Student: The target is a DUF1398 domain-containing protein from Salmonella enterica: MKSNRKLIKVNSTPNTQLIKLTSAKHFSGEHSYEKYCTDLATAGVFKWIVELNQKTRQYWSKDNKLLYIENVVMPL

The starting nanobody, numbered sequentially along its chain, is: QVQLQESGGGLVQPGGSLRLSCAASGSIGSLDIMGWYRQAPGKQREQVATITSGGNINYADSVKGRFTISRDNAKNTVYLQMNSLKPEDTAVYYCNAEWEILPPMLLTSWGQGTQVTVSS

A model of the two together, with the target as the first chain:
Amino acid sequence: MKSNRKLIKVNSTPNTQLIKLTSAKHFSGEHSYEKYCTDLATAGVFKWIVELNQKTRQYWSKDNKLLYIENVVMPL
Amino acid sequence: QVQLQESGGGLVQPGGSLRLSCAASGSIGSLDIMGWYRQAPGKQREQVATITSGGNINYADSVKGRFTISRDNAKNTVYLQMNSLKPEDTAVYYCNAEWEILPPMLLTSWGQGTQVTVSS
Repeated sequence: MKSNRKLIKVNSTPNTQLIKLTSAKHFSGEHSYEKYCTDLATAGVFKWIVELNQKTRQYWSKDNKLLYIENVVMPL
Repeated sequence: QVQLQESGGGLVQPGGSLRLSCAASGSIGSLDIMGWYRQAPGKQREQVATITSGGNINYADSVKGRFTISRDNAKNTVYLQMNSLKPEDTAVYYCNAEWEILPPMLLTSWGQGTQVTVSS
């Protein structure tokens, strides 16, 4: 079962450049969290993980492949 | 802030036993998955065992029947009982915890690692 948001189909073909763009637009404030989730699914992202030791955000496919990793620019 | 504190590693002879502990502290989201991973020199970190808050357990094939993972939800502590240790179990063992914050977003943290050495 997907999350408690709208059911969003995750694209089976990853698009790393779309992930980068989607992240930039969300964290600049341009796109809402809902839009972020939708666009990430279009880009093939099944889940993302904030890793606290390295302070990274990791975007993962449904096949558990790491698609993109970026630094978290703000402290938690 | 989040911290994972591991203990219980050491040097042991083949056939011996060790018990690892890892306590998670900090209050963020819902702590769901805890587990143990290991990394031997020159190798990738591999899953050893995981346990969910609901009690679902997974083991790597290489440790089934020898290792037992358990969890105390009230203390946010995970344990790994390692029996019948072999030299190939030599590695740094890392505790990992995963919290659900706002799915599909997850948050994870790793302990600093504890060395397990199995040698004659």

Tutor: Every structure and outcome here is computed, with nothing measured in an experiment.

Student: What does L106G/L107P do to the nanobody?

Tutor: Predicted binding is greatly reduced. In the starting CDR3 loop, L106 forms backbone hydrogen bonds with the target's strand residues W48 and V50 and leans on I49, while L107 rests against V50. The mutant has no reliable placement on the target. Glycine adds flexibility and proline restricts the backbone, so either could upset this strand-like pairing.

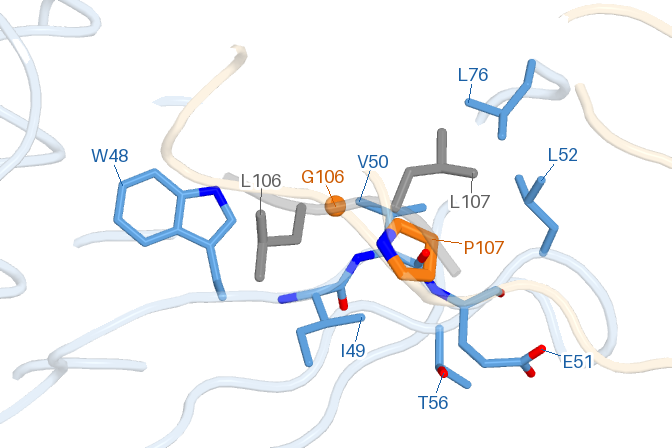
L106G/L107P laid onto the earlier design's pose near target W48, I49 and V50, with old side chains gray, new ones orange and target residues blue. Dashes in these pictures mark polar contacts in a single prediction; the text follows the consensus of the predictions, so the two can differ.

Student: What about N56S/L106S?

Tutor: Predicted binding is essentially unchanged, so the starting design stays. Position 56, in CDR2, has no consistent target contact either way. S106 gives up the leucine's contact with target I49 but keeps the backbone bonds to W48 and V50, suggesting that the backbone matters more here than a hydrophobic side chain.

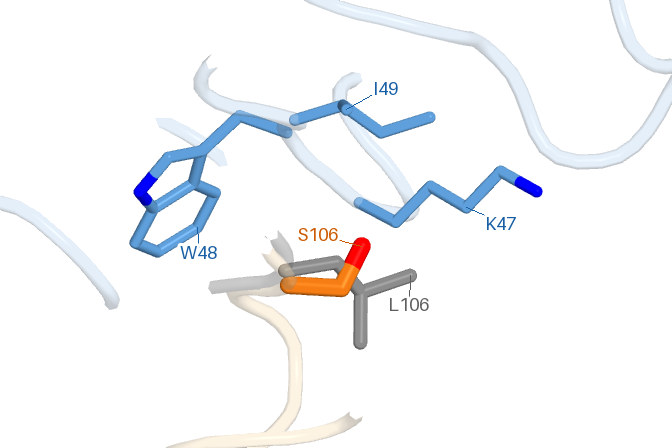
L106S beside target K47, W48 and I49.

Student: And L102R/P104F/L106S?

Tutor: This mutant is more likely to bind, by the model, and becomes the best design so far. R102 still lies against the target's helix residue Y33, though without the leucine's backbone bond. F104 keeps the proline's backbone bond and contact with target W48, S106 behaves as before, and binder T108 loses touch with target E51. No new contact explains the gain. An aromatic ring may suit the tryptophan, but R102 could also contribute.

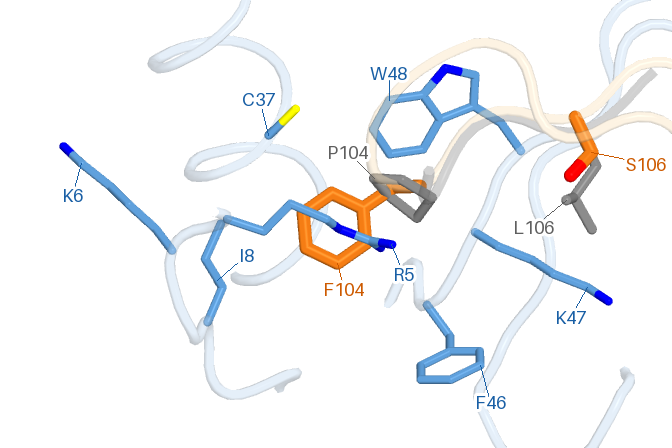
P104F and L106S near target F46, K47 and W48.

Student: Building on that, what happens with T108P/S109R?

Tutor: The modelled interface deteriorates sharply. T108 touched target I49 and formed backbone bonds with V50 and L52, while S109 touched L52 and hydrogen-bonded to N53. The model can no longer position the nanobody with confidence. Proline lacks the amide hydrogen needed for strand pairing, a plausible cause, although the bulky arginine may share the blame.

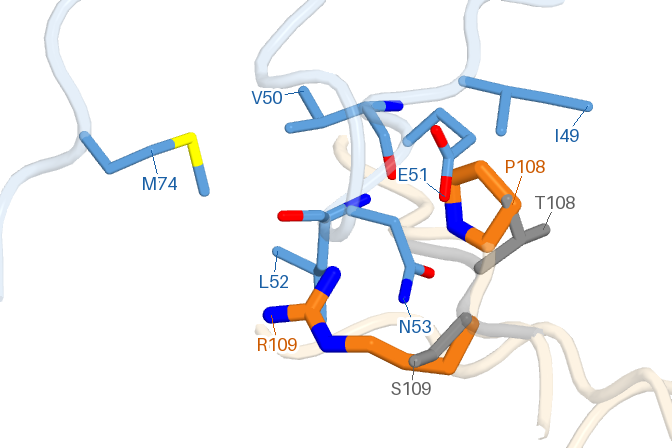
T108P/S109R laid onto the earlier design's pose near target V50, L52 and N53.

Student: How does E100D/F104Y compare with the best design so far?

Tutor: It is about equally likely to bind, by the model, and is not kept. Neither acid at 100 holds a target contact. Y104 retains the interactions with target W48, reaches R5, I8 and C37, and hydrogen-bonds to the backbone of K6. Binder T108 also regains E51. Tyrosine appears to fit, but extra contacts need not improve a prediction.

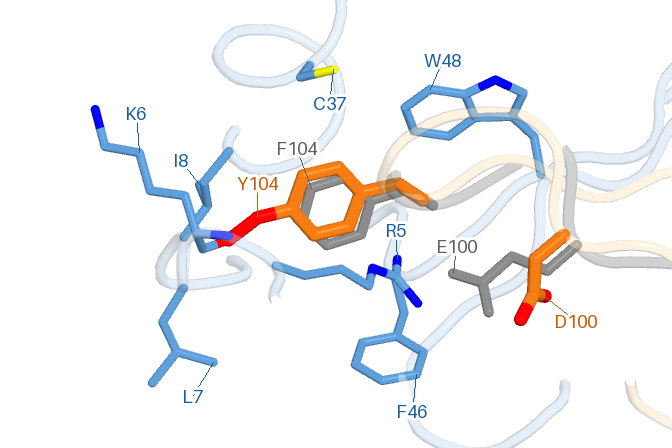
F104Y and E100D, with target R5, K6, I8, C37 and W48.

Student: What comes of R102I/F104M?

Tutor: The pair is predicted to diminish binding. I102 touches target Y33 as the arginine did, and M104 preserves both the contact and the backbone bond with W48. The contacts therefore leave the decline unexplained. Flexible methionine may be a poor substitute for a flat ring, but its effect cannot be separated from the isoleucine's.

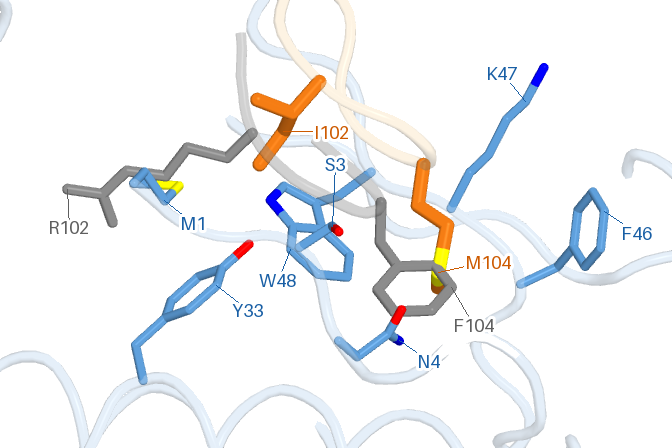
F104M and R102I near target Y33 and W48.

Student: And F104L/L107R?

Tutor: This mutant is far less likely to bind, by the model. F104 sat against target W48, and L107 against V50 and L52, but now no dependable arrangement emerges. Arginine would bring a charge to those hydrophobic neighbours of 107, which could be costly on top of losing the ring at 104.

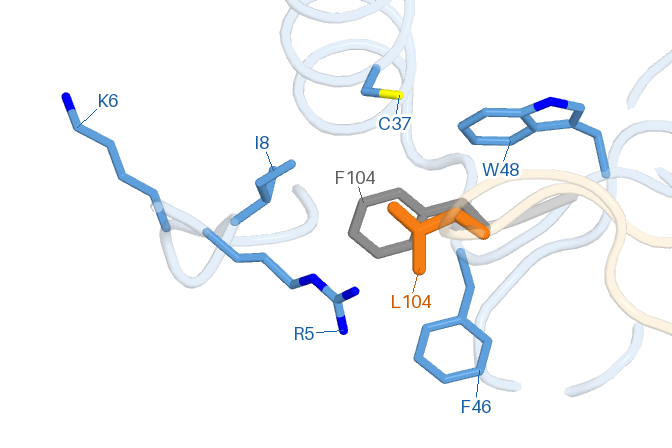
F104L near target I8, F46 and W48.

Student: What if the mutations are P103E/F104L?

Tutor: Predicted binding is reduced. P103 only grazed target R5 and Y33, whereas E103 rests against R5 and forms a backbone bond to Y33. L104 keeps the interactions with W48 and also reaches R5, so the contacts do not account for the loss. Since leucine at 104 still permits a defined complex here, L107R looks the likelier cause of the previous collapse.

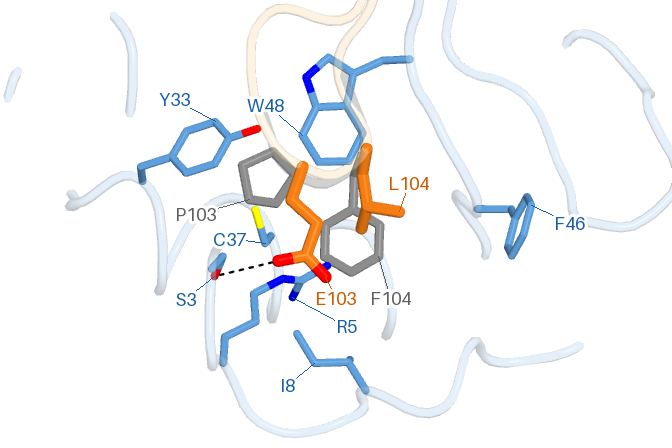
F104L and P103E near target R5, Y33 and W48.

Student: How about P103R/F104L/L107R?

Tutor: Binding is predicted to fall steeply. The model finds no trustworthy complex, so nothing can be seen replacing the contacts of F104 with target W48, or of L107 with V50 and L52. Swapping the lightly engaged P103 for arginine does not rescue F104L/L107R, which fits a need for a nonpolar residue at 107.

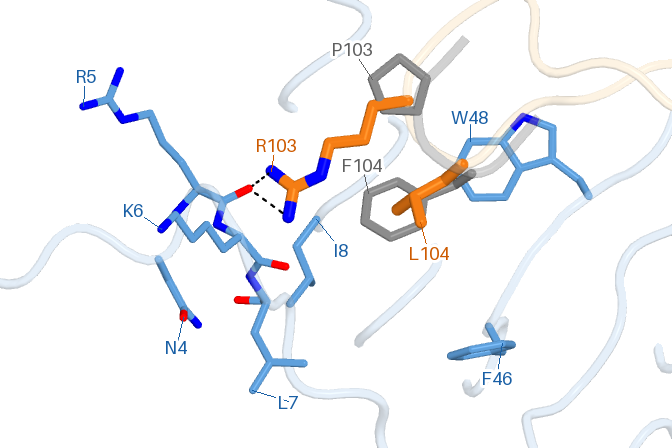
F104L and P103R near target R5, K6 and W48.

Student: What does E98L/T108S do?

Tutor: The modelled interface improves, making this the best design so far. E98 had no lasting target contact, but L98 settles against target I49. S108 lets go of I49, touches E51 and keeps its backbone bonds with V50 and L52. Elsewhere, F104 gains target N4, binder V2 and S109 lose L52, and S109 loses its bond to N53. Leucine plausibly covers the hydrophobic I49 well, though neither mutation appears alone.

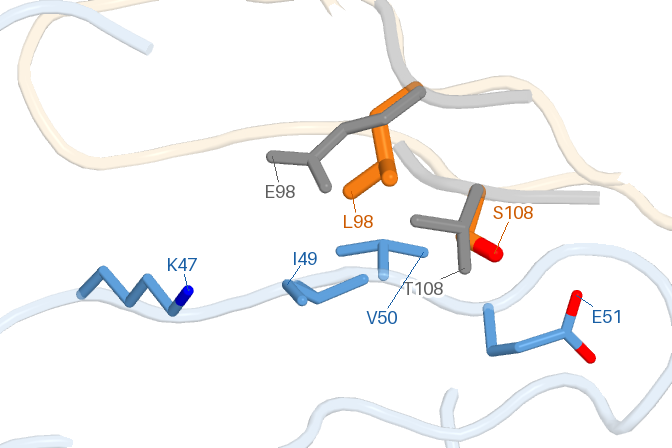
T108S and E98L near target I49, V50 and E51.

Student: From there, what about R102Y/F104P/S108R?

Tutor: Predicted binding is much reduced. Y102 only brushes target R5 and Y33, where arginine sat against Y33. P104 keeps the interactions with W48 and trades N4 for K47, while binder M105 loses V50. R108 retains its backbone bonds, touches I49 and even forms a salt bridge with target E51. That attraction evidently cannot offset whatever is lost, perhaps around Y33 or with the ring at 104.

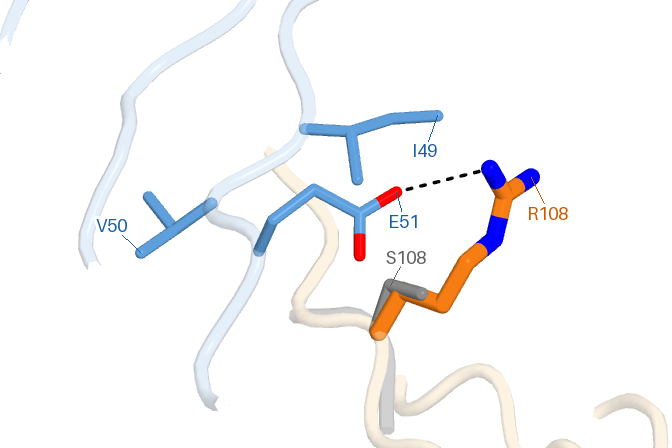
S108R beside target I49, V50 and E51.

Student: And E100S/R102D?

Tutor: These mutations are predicted to boost binding, and the mutant is now the best design so far. Position 100 remains without a stable target contact. D102 hydrogen-bonds to target Y33, which arginine merely lay against. S109 recovers its bond to N53, while F104 loses N4. A carboxylate is a good partner for a tyrosine hydroxyl, which may explain the gain, though removing the charge at 100 could matter too.

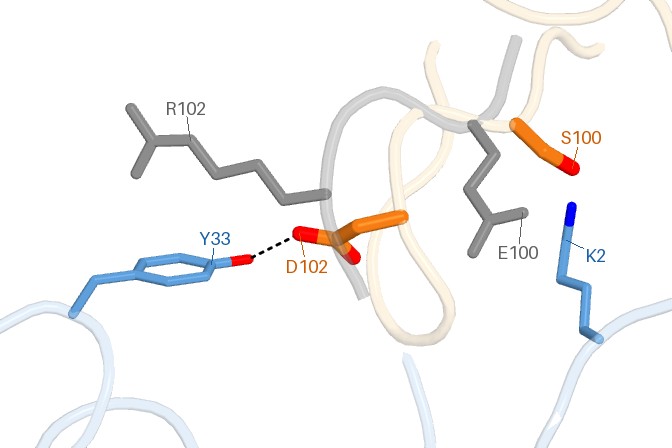
R102D and E100S, with target K2 and Y33.

Student: What is the effect of S100P/L107F?

Tutor: The modelled interface deteriorates. Like the serine, P100 makes no regular target contact, and F107 meets the same target residues as leucine, V50 and L52. With the contacts unchanged, the cause is uncertain. The larger ring may fit less well, or proline may constrain the loop awkwardly.

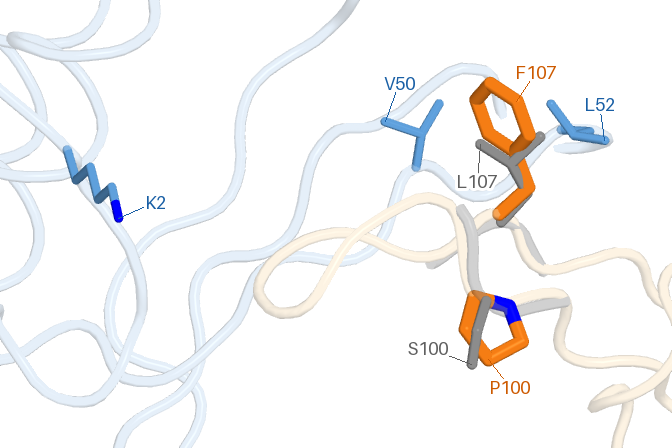
L107F and S100P, with target K2, V50 and L52.

Student: What happens with F104E/M105L?

Tutor: The nanobody becomes less likely to bind, by the model. E104 maintains the backbone bond and contact with target W48, but places a charge beside its largely nonpolar ring. M105 spanned W48 and V50, whereas the shorter L105 reaches only W48. Either mutation could weaken the hydrophobic cover over the strand.

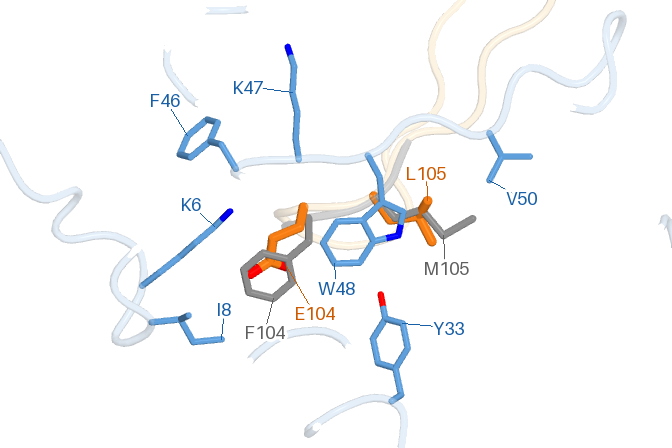
F104E/M105L near target W48 and V50.

Student: How does F104G/S108L fare?

Tutor: Predicted binding is reduced. G104 keeps the backbone bond to target W48 but has no side chain to lay against it. L108 preserves the bonds to V50 and L52 and the contact with E51, and adds I49, while S109 loses its bond to N53. The added contact apparently does not compensate, and the bulkier leucine may itself be unhelpful.

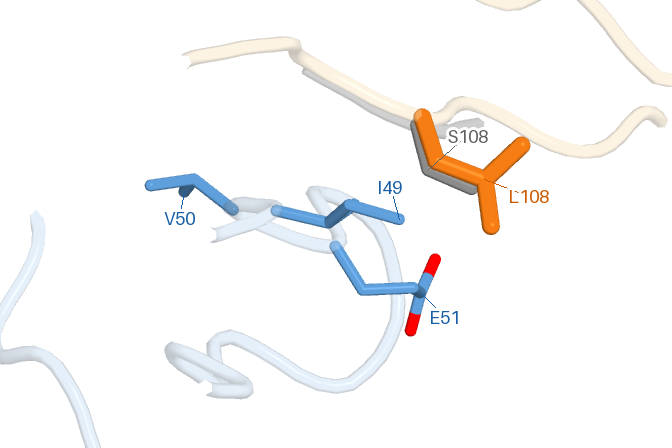
S108L beside target I49, V50 and E51.

Student: And P103F/F104G/S106G?

Tutor: The modelled interface deteriorates severely. F103 touches target K6, where proline had no steady partner. The glycines keep their backbone bonds, 104 to W48 and 106 to W48 and V50, but the ring against W48 is gone and M105 loses V50. Those bonds alone seem insufficient, perhaps because the glycines leave the loop too flexible.

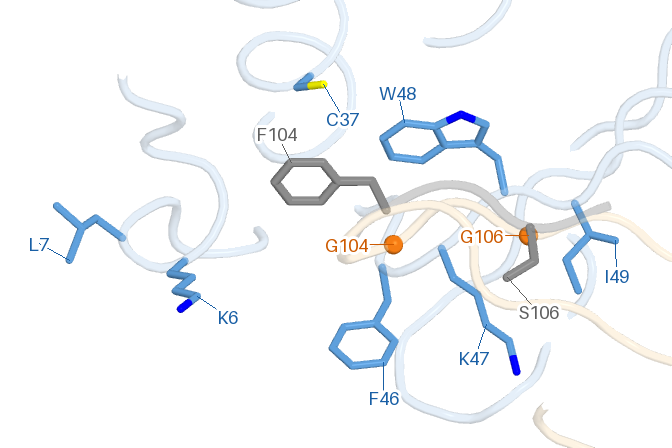
F104G and S106G near target K47, W48 and I49.

Student: Which design comes out best overall?

Tutor: The one reached with E100S/R102D, which carries E98L/E100S/R102D/P104F/L106S/T108S relative to the start. It is far more likely to bind than the starting design, by the model, although confidence in its interface is only moderate.

Its sequence is: QVQLQESGGGLVQPGGSLRLSCAASGSIGSLDIMGWYRQAPGKQREQVATITSGGNINYADSVKGRFTISRDNAKNTVYLQMNSLKPEDTAVYYCNALWSIDPFMSLSSWGQGTQVTVSS

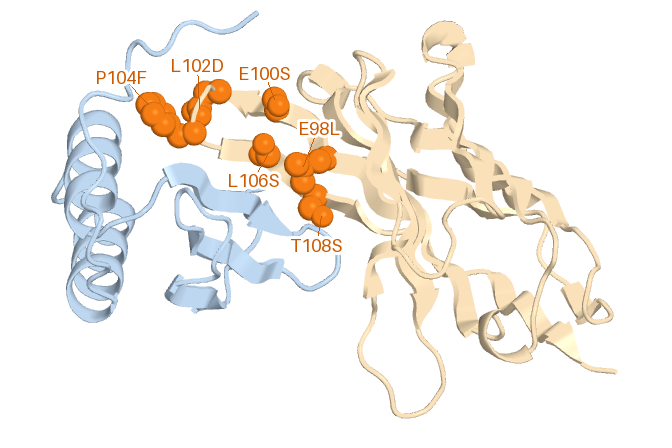
The whole final complex, with the target pale blue, the binder pale orange and side chains that differ from the start as orange spheres.

Student: What does this target want from a binder?

Tutor: The predictions favor a CDR3 that runs alongside the target's strand, with binder positions 104, 106 and 108 making backbone bonds to W48, V50 and L52. Serine is enough at 106 and 108. Hydrophobic side chains cover that stretch: leucine at 98 against I49, phenylalanine or tyrosine at 104 against W48, methionine at 105 across W48 and V50, and leucine at 107 against V50 and L52.

Polar contacts are favored at the ends, with binder D102 bonding to target Y33, and binder S109 and framework W110 to target N53. W110 also rests against E51.

The predictions disfavor proline at 107 or 108, glycine at 104 or 106, arginine at 107, and giving up the aromatic ring at 104. Because these mutations all came in combinations, each preference is an inference. An extra contact or salt bridge does not by itself make for better predicted binding.